# Substitutions in a minibinder against a bacterial (2Fe-2S)-binding protein

Target, a bacterial (2Fe-2S)-binding protein: MEKITLRVNSRDVEVLVEPSWTLLYVLREVLDLTGVKPGCHTGDCGACKVIIDGEAVNSCLVRAVHVQGKSIETVEGLAQDGRLHPLQQAFIDCGAVQCGYCTPGMLMSAKSLLDKNPAPTEEEIKEALGNNYCRCTGYYKIVEAIQLAAARMREVGAE

Starting binder: PEAVAARFLELLLADDDDDEEAMHELYHELYRQLGFSPEDEREFQELIILLQIYPRDGRREEVAERLRRFVRRILAR

A model of the two together, with the target as the first chain:
Amino acid sequence: MEKITLRVNSRDVEVLVEPSWTLLYVLREVLDLTGVKPGCHTGDCGACKVIIDGEAVNSCLVRAVHVQGKSIETVEGLAQDGRLHPLQQAFIDCGAVQCGYCTPGMLMSAKSLLDKNPAPTEEEIKEALGNNYCRCTGYYKIVEAIQLAAARMREVGAE
Amino acid sequence: PEAVAARFLELLLADDDDDEEAMHELYHELYRQLGFSPEDEREFQELIILLQIYPRDGRREEVAERLRRFVRRILAR
């Protein structure tokens, strides 16, 4: 085992890991961040997505020892003090959550997009979700929710 | 409908499945059997989102209990 420091949701945590352990495994099994969901383990479904230094990435494809010194955000860090992020609220408002399994990954892709582009086009939204798979929705409600969240965030920012 | 609900909650709250397909199938079977009003659907979605923001801790267990109560209420109507 190797002792490493990860910065997760704005907190530094020290963990003991095997060098071969994925970030997904460490987040779920060592740090108890179970909102990050396992899926295909091949990068095709996006259920495991987190944000690393502003980019949405599949945590199942990243070794934990390789992301020391980087900023990691998970769905657990999206709400602040129990207050939902505008993306989370918009997903609820638009009915974009069904079984909920794909939702954490979708939120991470959307958050990464909106942090860089506060007024994305529909095509930019679809491109950001290209590596996220959802069996429950036809994606239309998810796209709508992201558009709504972006609009709400722009209104707050304009005040 | 009680058996589907119990199975869905077990799978959802355990957080240890790699089986997105089972989650999908159980959700849609539950939705088909119980029929959610718009208000029920909104409450359910909020509870799912809240379940995802807490690590395994006491606040997550509070959300889990709210979810169990929601399901019991729907089954009882």

Every structure and outcome below came from prediction, and nothing was measured.

## Trial 1: D to Y at position 17, Y to L at 27, Q to V at 45, P to V at 55

Given these substitutions, the binder was predicted to bind worse than the starting design. In binder helix 3, Q45 had hydrogen-bonded to the backbone of target A96 and V97. Valine lay against target I92 and V97 but could not make those bonds, a plausible cost. Binder Y17 settled against target Y101, and L27 kept tyrosine's partners.

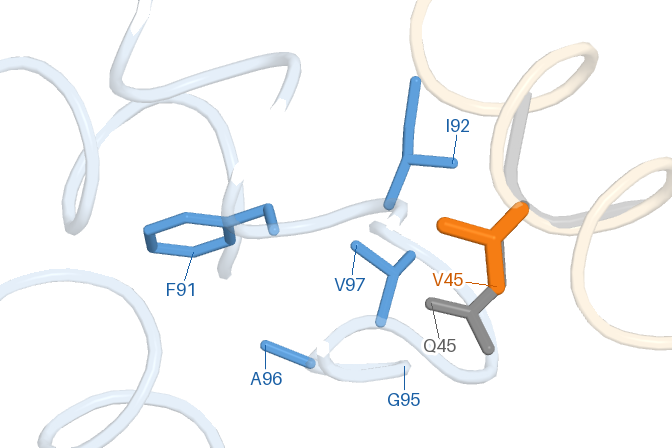
Q to V at position 45 near target I92, A96 and V97, with the old side chain gray, the new one orange and target residues blue. In every panel, a dashed line is a polar contact in that particular model; only those that persist from model to model count as bonds in the text.

## Trial 2: E to D at position 20, E to R at 46, Q to R at 52, R to K at 56

Here the substitutions lowered predicted binding. Binder Q52, in helix 3, had bonded to the backbone of target G100 and rested on P104. Arginine kept the bond but left P104 and brought positive charge near target K37, suggesting repulsion. Binder D20 gained a salt bridge to target R135, while binder R42 lost its bridge to target D93.

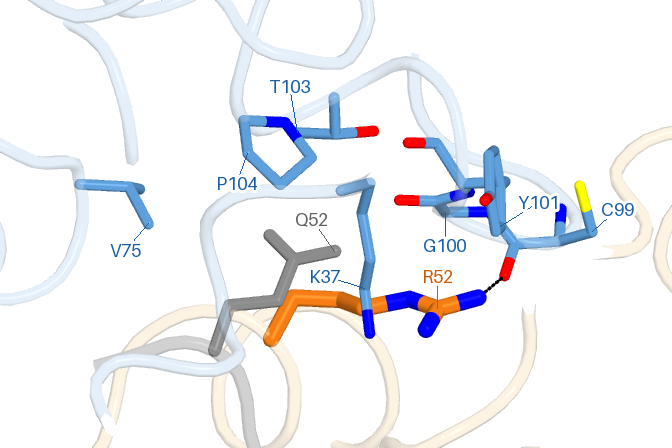
Q to R at position 52, with target K37, G100 and P104.

## Trial 3: H to D at position 24, Y to F at 27, P to V at 55, R to Y at 56

In simulations of the complex, this variant was predicted to bind less favorably than the running best. The binder's loop after helix 3 seemed to suffer: P55 had sat against target L33, which valine only grazed, and uncharged Y56 gave up arginine's salt bridge to target D32. Binder D24 and F27 kept their predecessors' partners.

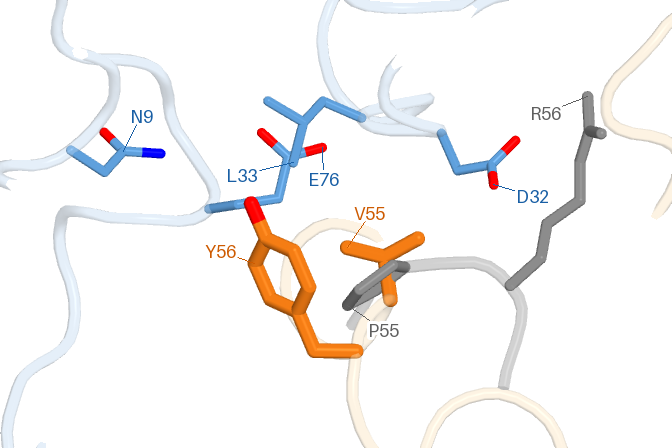
R to Y at position 56 and P to V at 55 near target D32, L33 and E76, with the old binder laid onto the new pose.

## Trial 4: Y to D at position 27, Q to W at 45, I to A at 48, R to Y at 56

These substitutions pushed predicted binding far downward. The binder could not be placed reliably, so only the old contacts offered clues. Binder Y27 had covered target Q98 and C99, while Q45 and I48 had met target V97. Adding charge, bulk and a gap around one patch may have been too much.

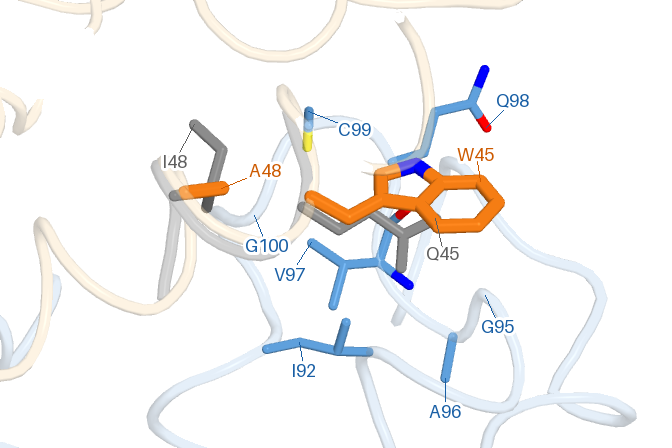
Q to W at position 45 and I to A at 48, with target G95, V97 and Q98.

## Trial 5: E to F at position 20, I to T at 49, L to I at 50, R to A at 56

This variant's predicted affinity was far lower than that of the running best, and again no dependable complex emerged. Binder I49 had nestled among target L84, Q88, I92 and V97, a largely hydrophobic site probably ill suited to small, polar threonine. Binder A56 also lacked the charge to pair with target D32.

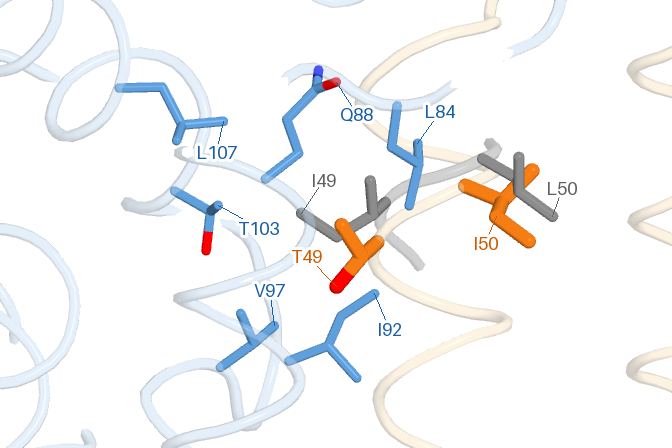
I to T at position 49 and L to I at 50, with target L84, Q88, I92 and V97.

## Trial 6: D to E at position 17

With this substitution, the binder was expected to bind better, and it became the running best. In the loop after binder helix 1, D17 had only brushed target P38 and Y101. Glutamate kept the charge with a longer reach but found no stable partner, so the contacts did not explain the gain.

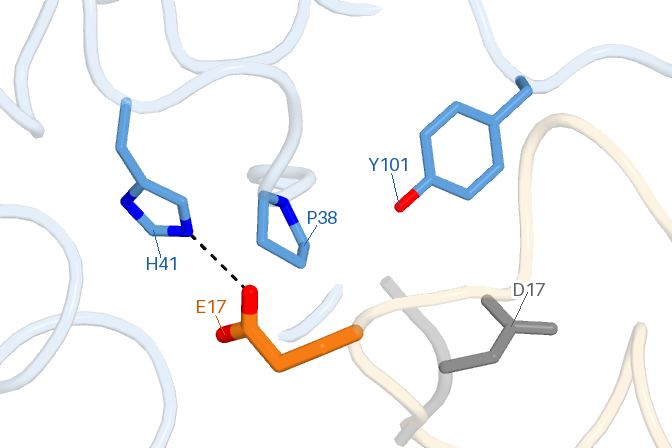
D to E at position 17, with target P38, H41 and Y101.

## Trial 7: E to F at position 21

Here phenylalanine kept predicted binding about steady, and it was not retained. In binder helix 2, E21 had scarcely reached target R135. The ring lay against that arginine and binder E20 formed a salt bridge to it, neither bringing a clear benefit.

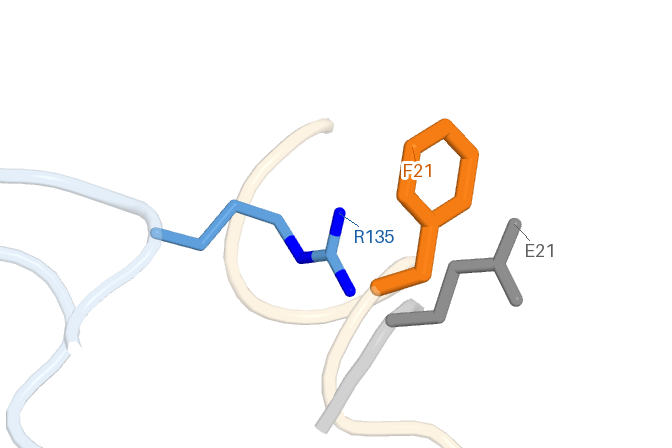
E to F at position 21, beside target R135.

## Trial 8: D to S at position 16

In simulations, the serine variant was predicted to bind about as favorably as the running best, which stayed unchanged. Binder D16, in the first loop, had no lasting target contact, and serine only skimmed target R28. Its negative charge appeared dispensable.

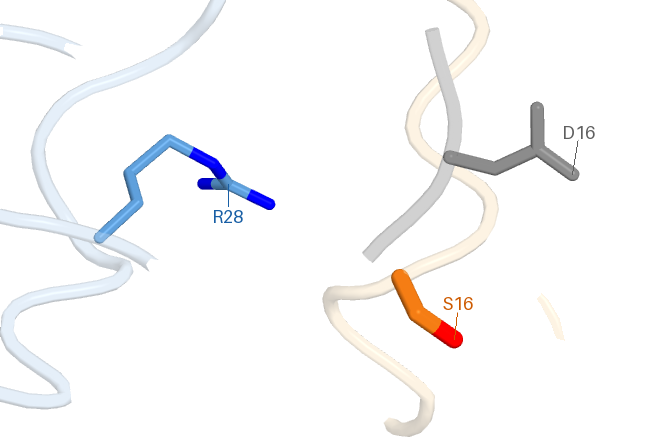
D to S at position 16 near target R28, with the old binder laid onto the new pose.

## Trial 9: D to T at position 19, E to R at 46, I to L at 48, L to F at 50

Together these pushed predicted binding downward despite new contacts along helix 3: binder R46 bonded to target Q89, L48 reached C99 and F50 met L84. As in trial 2, which also placed arginine at 46, binder R42 lost its bridge to target D93 and Q45 its bond to A96. The nearby arginines may have interfered with each other.

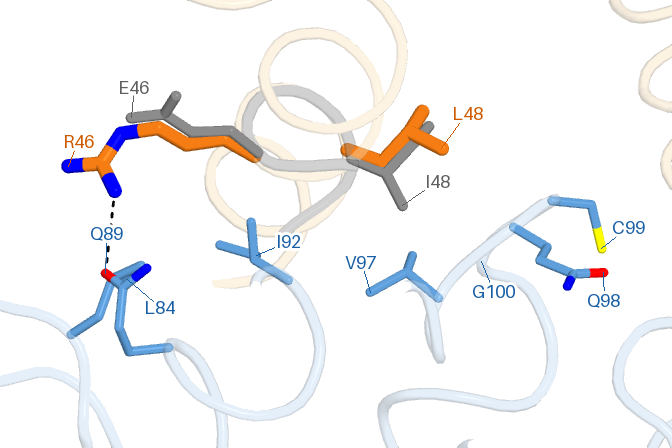
I to L at position 48 and E to R at 46, with target Q89, I92, V97 and C99.

## Trial 10: E to K at position 20

This variant's predicted affinity was similar to that of the running best, and it was set aside. Binder E20 had lain against target Y101 and R135, and lysine kept only Y101. Tolerance of the reversed charge suggested that acidity here was not essential.

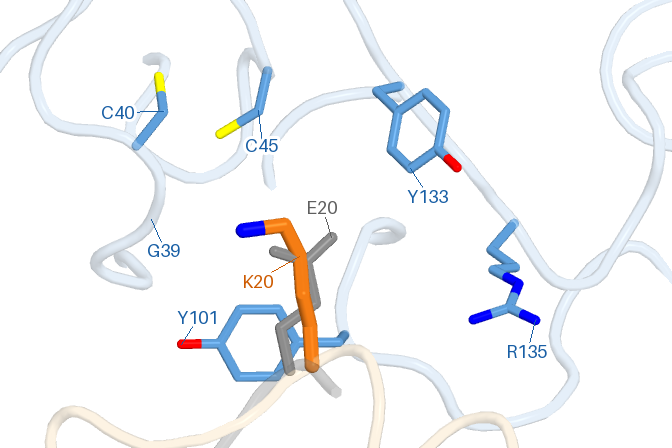
E to K at position 20, with target Y101 and R135.

## Trial 11: E to K at position 17, R to Y at 42, Q to R at 52, P to H at 55

A binder given these substitutions was expected to bind worse. Binder R52 again sat near the like charge of target K37, and H55 lost proline's hold on target L33. Binder Y42 replaced the salt bridge to target D93 with hydrogen bonds to Q89 and D93. Any of these could have contributed.

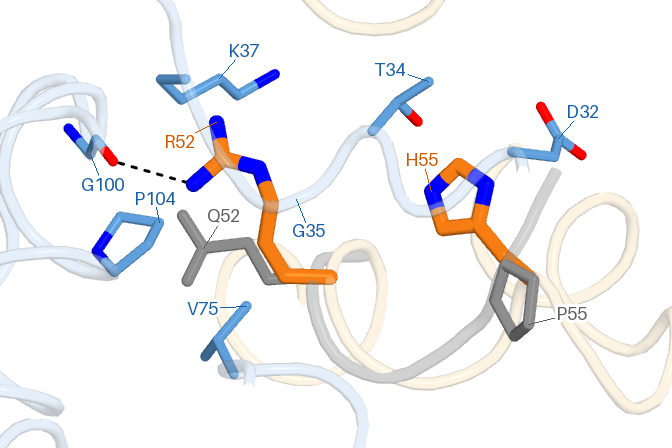
Q to R at position 52 and P to H at 55, with target D32, K37 and G100.

## Trial 12: E to Y at position 17, E to Y at 20, E to Q at 21, Q to W at 45

Here the substitutions lowered predicted binding. Binder W45 kept a bond to the backbone of target V97 but lost the one to A96, perhaps because its rigid ring fitted less well. Both new tyrosines leaned on target Y101 and binder Q21 bonded to target R135, without producing a net gain.

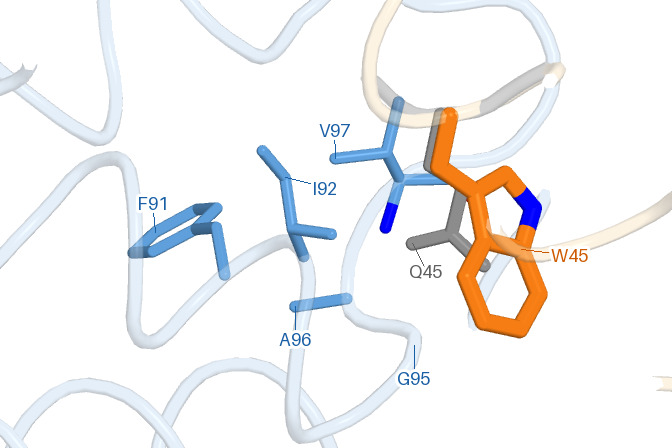
Q to W at position 45, with target G95, A96 and V97.

## Trial 13: H to W at position 24, F to S at 44, E to L at 46, Q to L at 52

In the modelled complex, this variant was expected to bind far less favorably than the running best. Binder L52 touched target T103 and P104 but had no polar group for the G100 backbone. Binder I53 and P55 also lost target contacts, hinting that this end of helix 3 had loosened. Removing the F44 ring may have destabilized the binder too.

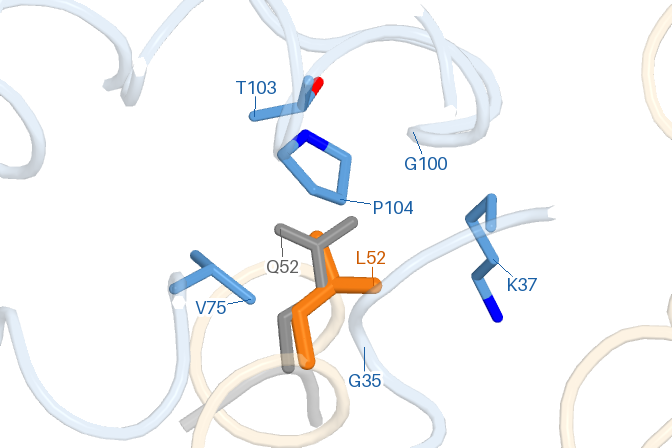
Q to L at position 52, with target G100, T103 and P104.

## Trial 14: D to Q at position 15, Y to W at 27, R to K at 42, Q to F at 52

These substitutions moved predicted binding downward. Binder F52 pressed against target K37, G100 and P104 but forfeited glutamine's hydrogen bond, the likeliest cost. Binder W27 and K42 preserved the old contacts, and Q15 bonded to target R28, T34 and K37, where aspartate had made little contact in the running best.

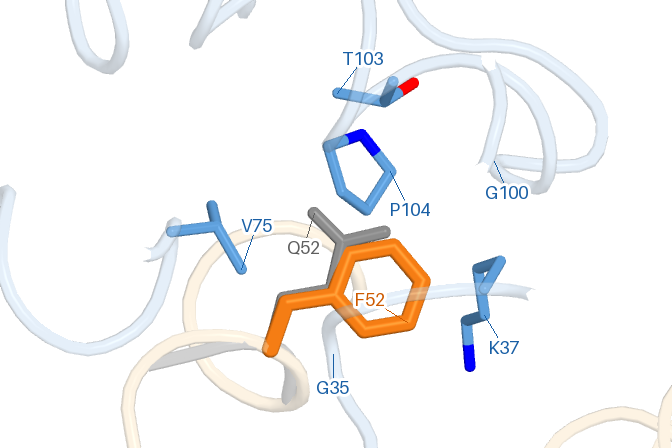
Q to F at position 52, with target K37, G100 and P104.

## Trial 15: E to D at position 21, H to G at 28, Q to F at 45, Y to N at 54

Predicted affinity was lower for this variant than for the running best. Like valine earlier, binder F45 made nonpolar contact without bonding to the target backbone. Binder G28 lost histidine's contact with target C136 and may have weakened helix 2. Binder D21 gained a salt bridge to target R135, while N54 touched nothing consistently.

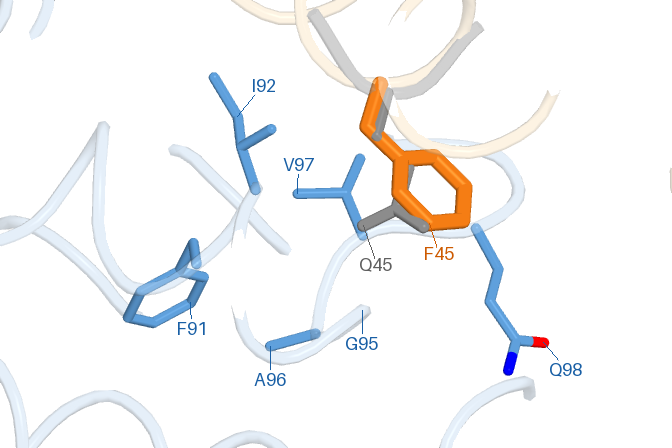
Q to F at position 45, with target I92, G95, A96 and V97.

## Trial 16: L to Q at position 12, D to A at 15, Q to R at 45, V to F at 71

Given these substitutions, the binder was predicted to bind better, and all were carried forward in the new running best. Binder R45 lay along target I92, G95 and V97, trading glutamine's bonds for one to the I92 backbone. Its flexible stem and polar tip seemed to suit this surface.

In binder helix 1, L12 had only grazed target C99. Q12 bonded to that residue's backbone and, through its own backbone, to target K37. Binder A15 made a backbone bond to target R28, M23 settled onto target C99 and Y101, and F71 stayed off the interface. No single substitution could be credited.

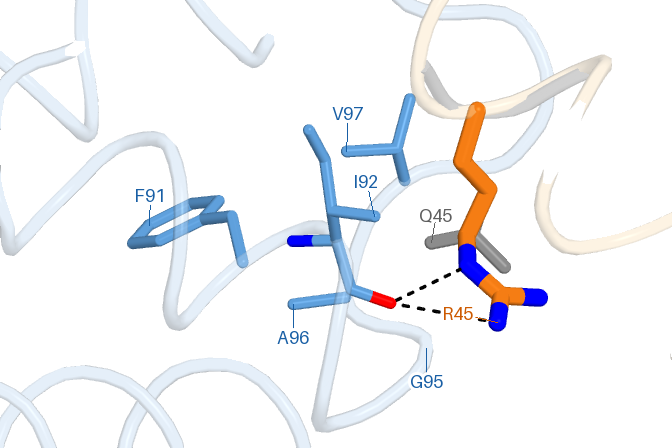
Q to R at position 45, with target I92, G95 and V97.

## Trial 17: F to Q at position 8, A to M at 15, L to F at 50, Q to L at 52

Here the substitutions lowered predicted binding sharply. Binder L52 again lacked the bond to target G100. Binder M15 lost the backbone bond to target R28, and Q12 its bond to C99, so both regions appeared disturbed despite new salt bridges from binder D18 to target R28 and K37.

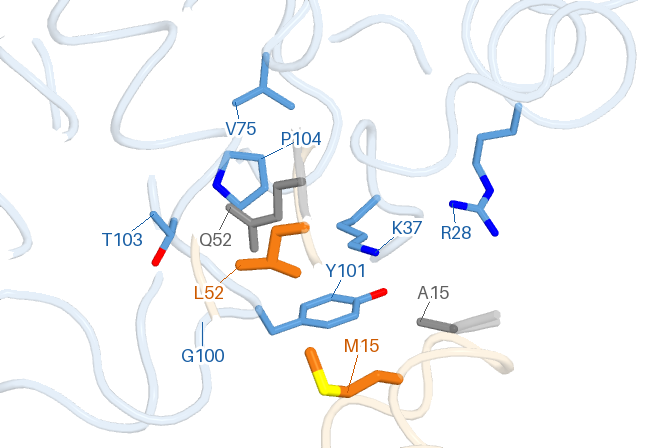
Q to L at position 52 and A to M at 15, with target R28, G100 and P104.

## Trial 18: M to Q at position 23, E to Y at 46, I to M at 49, Q to F at 52

In simulations, this variant was predicted to bind less favorably than the running best. Binder M49 reached target T103 and L107 but left V97, and F52 spread across target V75, T103 and P104 without bonding to G100. Wider contact apparently did not replace the original fit, even with binder Q23 bonding to the target C99 backbone.

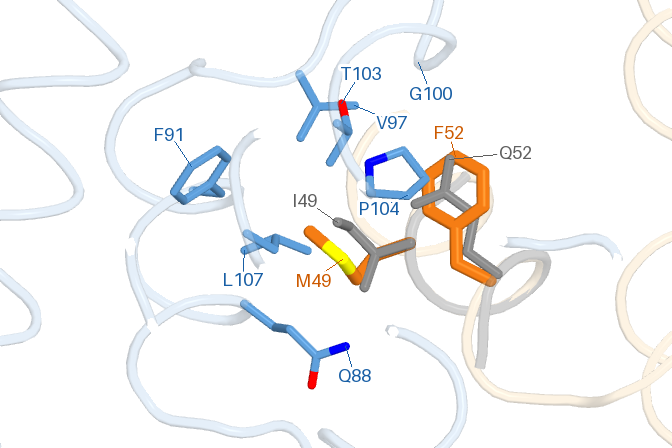
I to M at position 49 and Q to F at 52, with target V97, G100, T103 and L107.

## Trial 19: I to P at position 48

Proline pushed predicted binding far downward. Binder I48 had rested on target V97, whereas proline only skimmed Q98, C99 and G100. Lacking a backbone NH, it probably distorted helix 3, consistent with binder R45, I53 and P55 also losing target contacts.

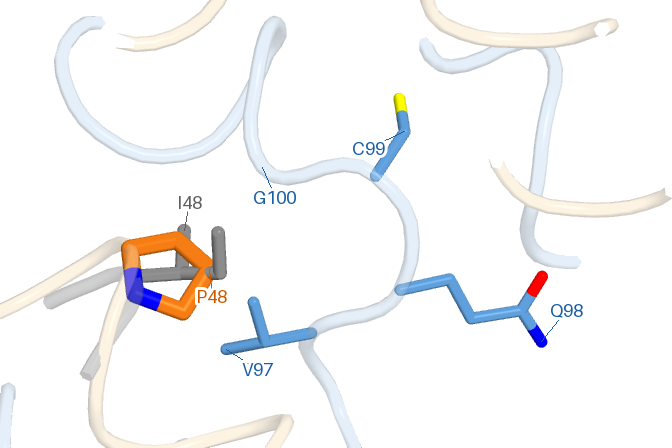
I to P at position 48, with target V97, Q98, C99 and G100.

## The final design

The best design came from trial 16 and included E17 from trial 6: PEAVAARFLELQLAADEDDEEAMHELYHELYRQLGFSPEDEREFRELIILLQIYPRDGRREEVAERLRRFFRRILAR

It was predicted to bind far better than the start, with a confidently modelled interface. In this complex, binder E17 hydrogen-bonded to target H41, a contact not seen when it was introduced.

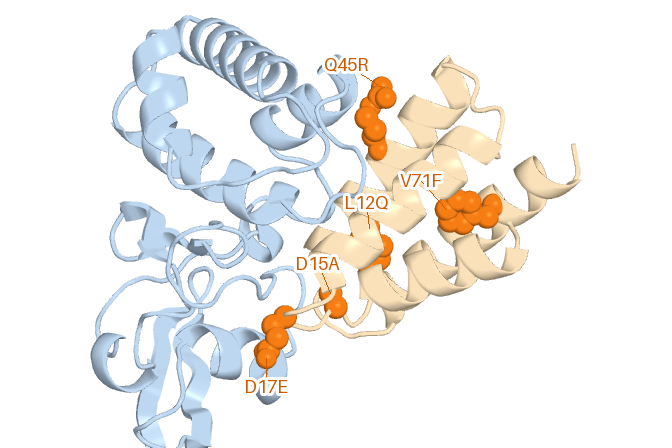
The final complex, with the target pale blue, the binder pale orange and side chains differing from the start as orange spheres.

## What this target wants from a binder

The predictions favored an intact helix 3, with hydrophobic I48, I49 and I53 covering target V97, I92, L84 and A79. Beside them, they favored side chains able to bond to the target backbone: arginine at binder position 45 for I92, and glutamine at 52 for G100 and at 12 for C99. Binder M23, H24 and Y27 covered target Q98, C99, Y101, R135 and C136. At the edges, the favored design paired binder R42 and R56 with target D93 and D32, set P55 on target L33 and had glutamate at 17. Positions 16, 20 and 21 tolerated the single substitutions tried.

The predictions disfavored proline at binder position 48 most directly. Evidence from combined substitutions also argued against valine or aromatic rings at 45, arginine at 46, and leucine, phenylalanine or arginine at 52, the last sitting close to target K37.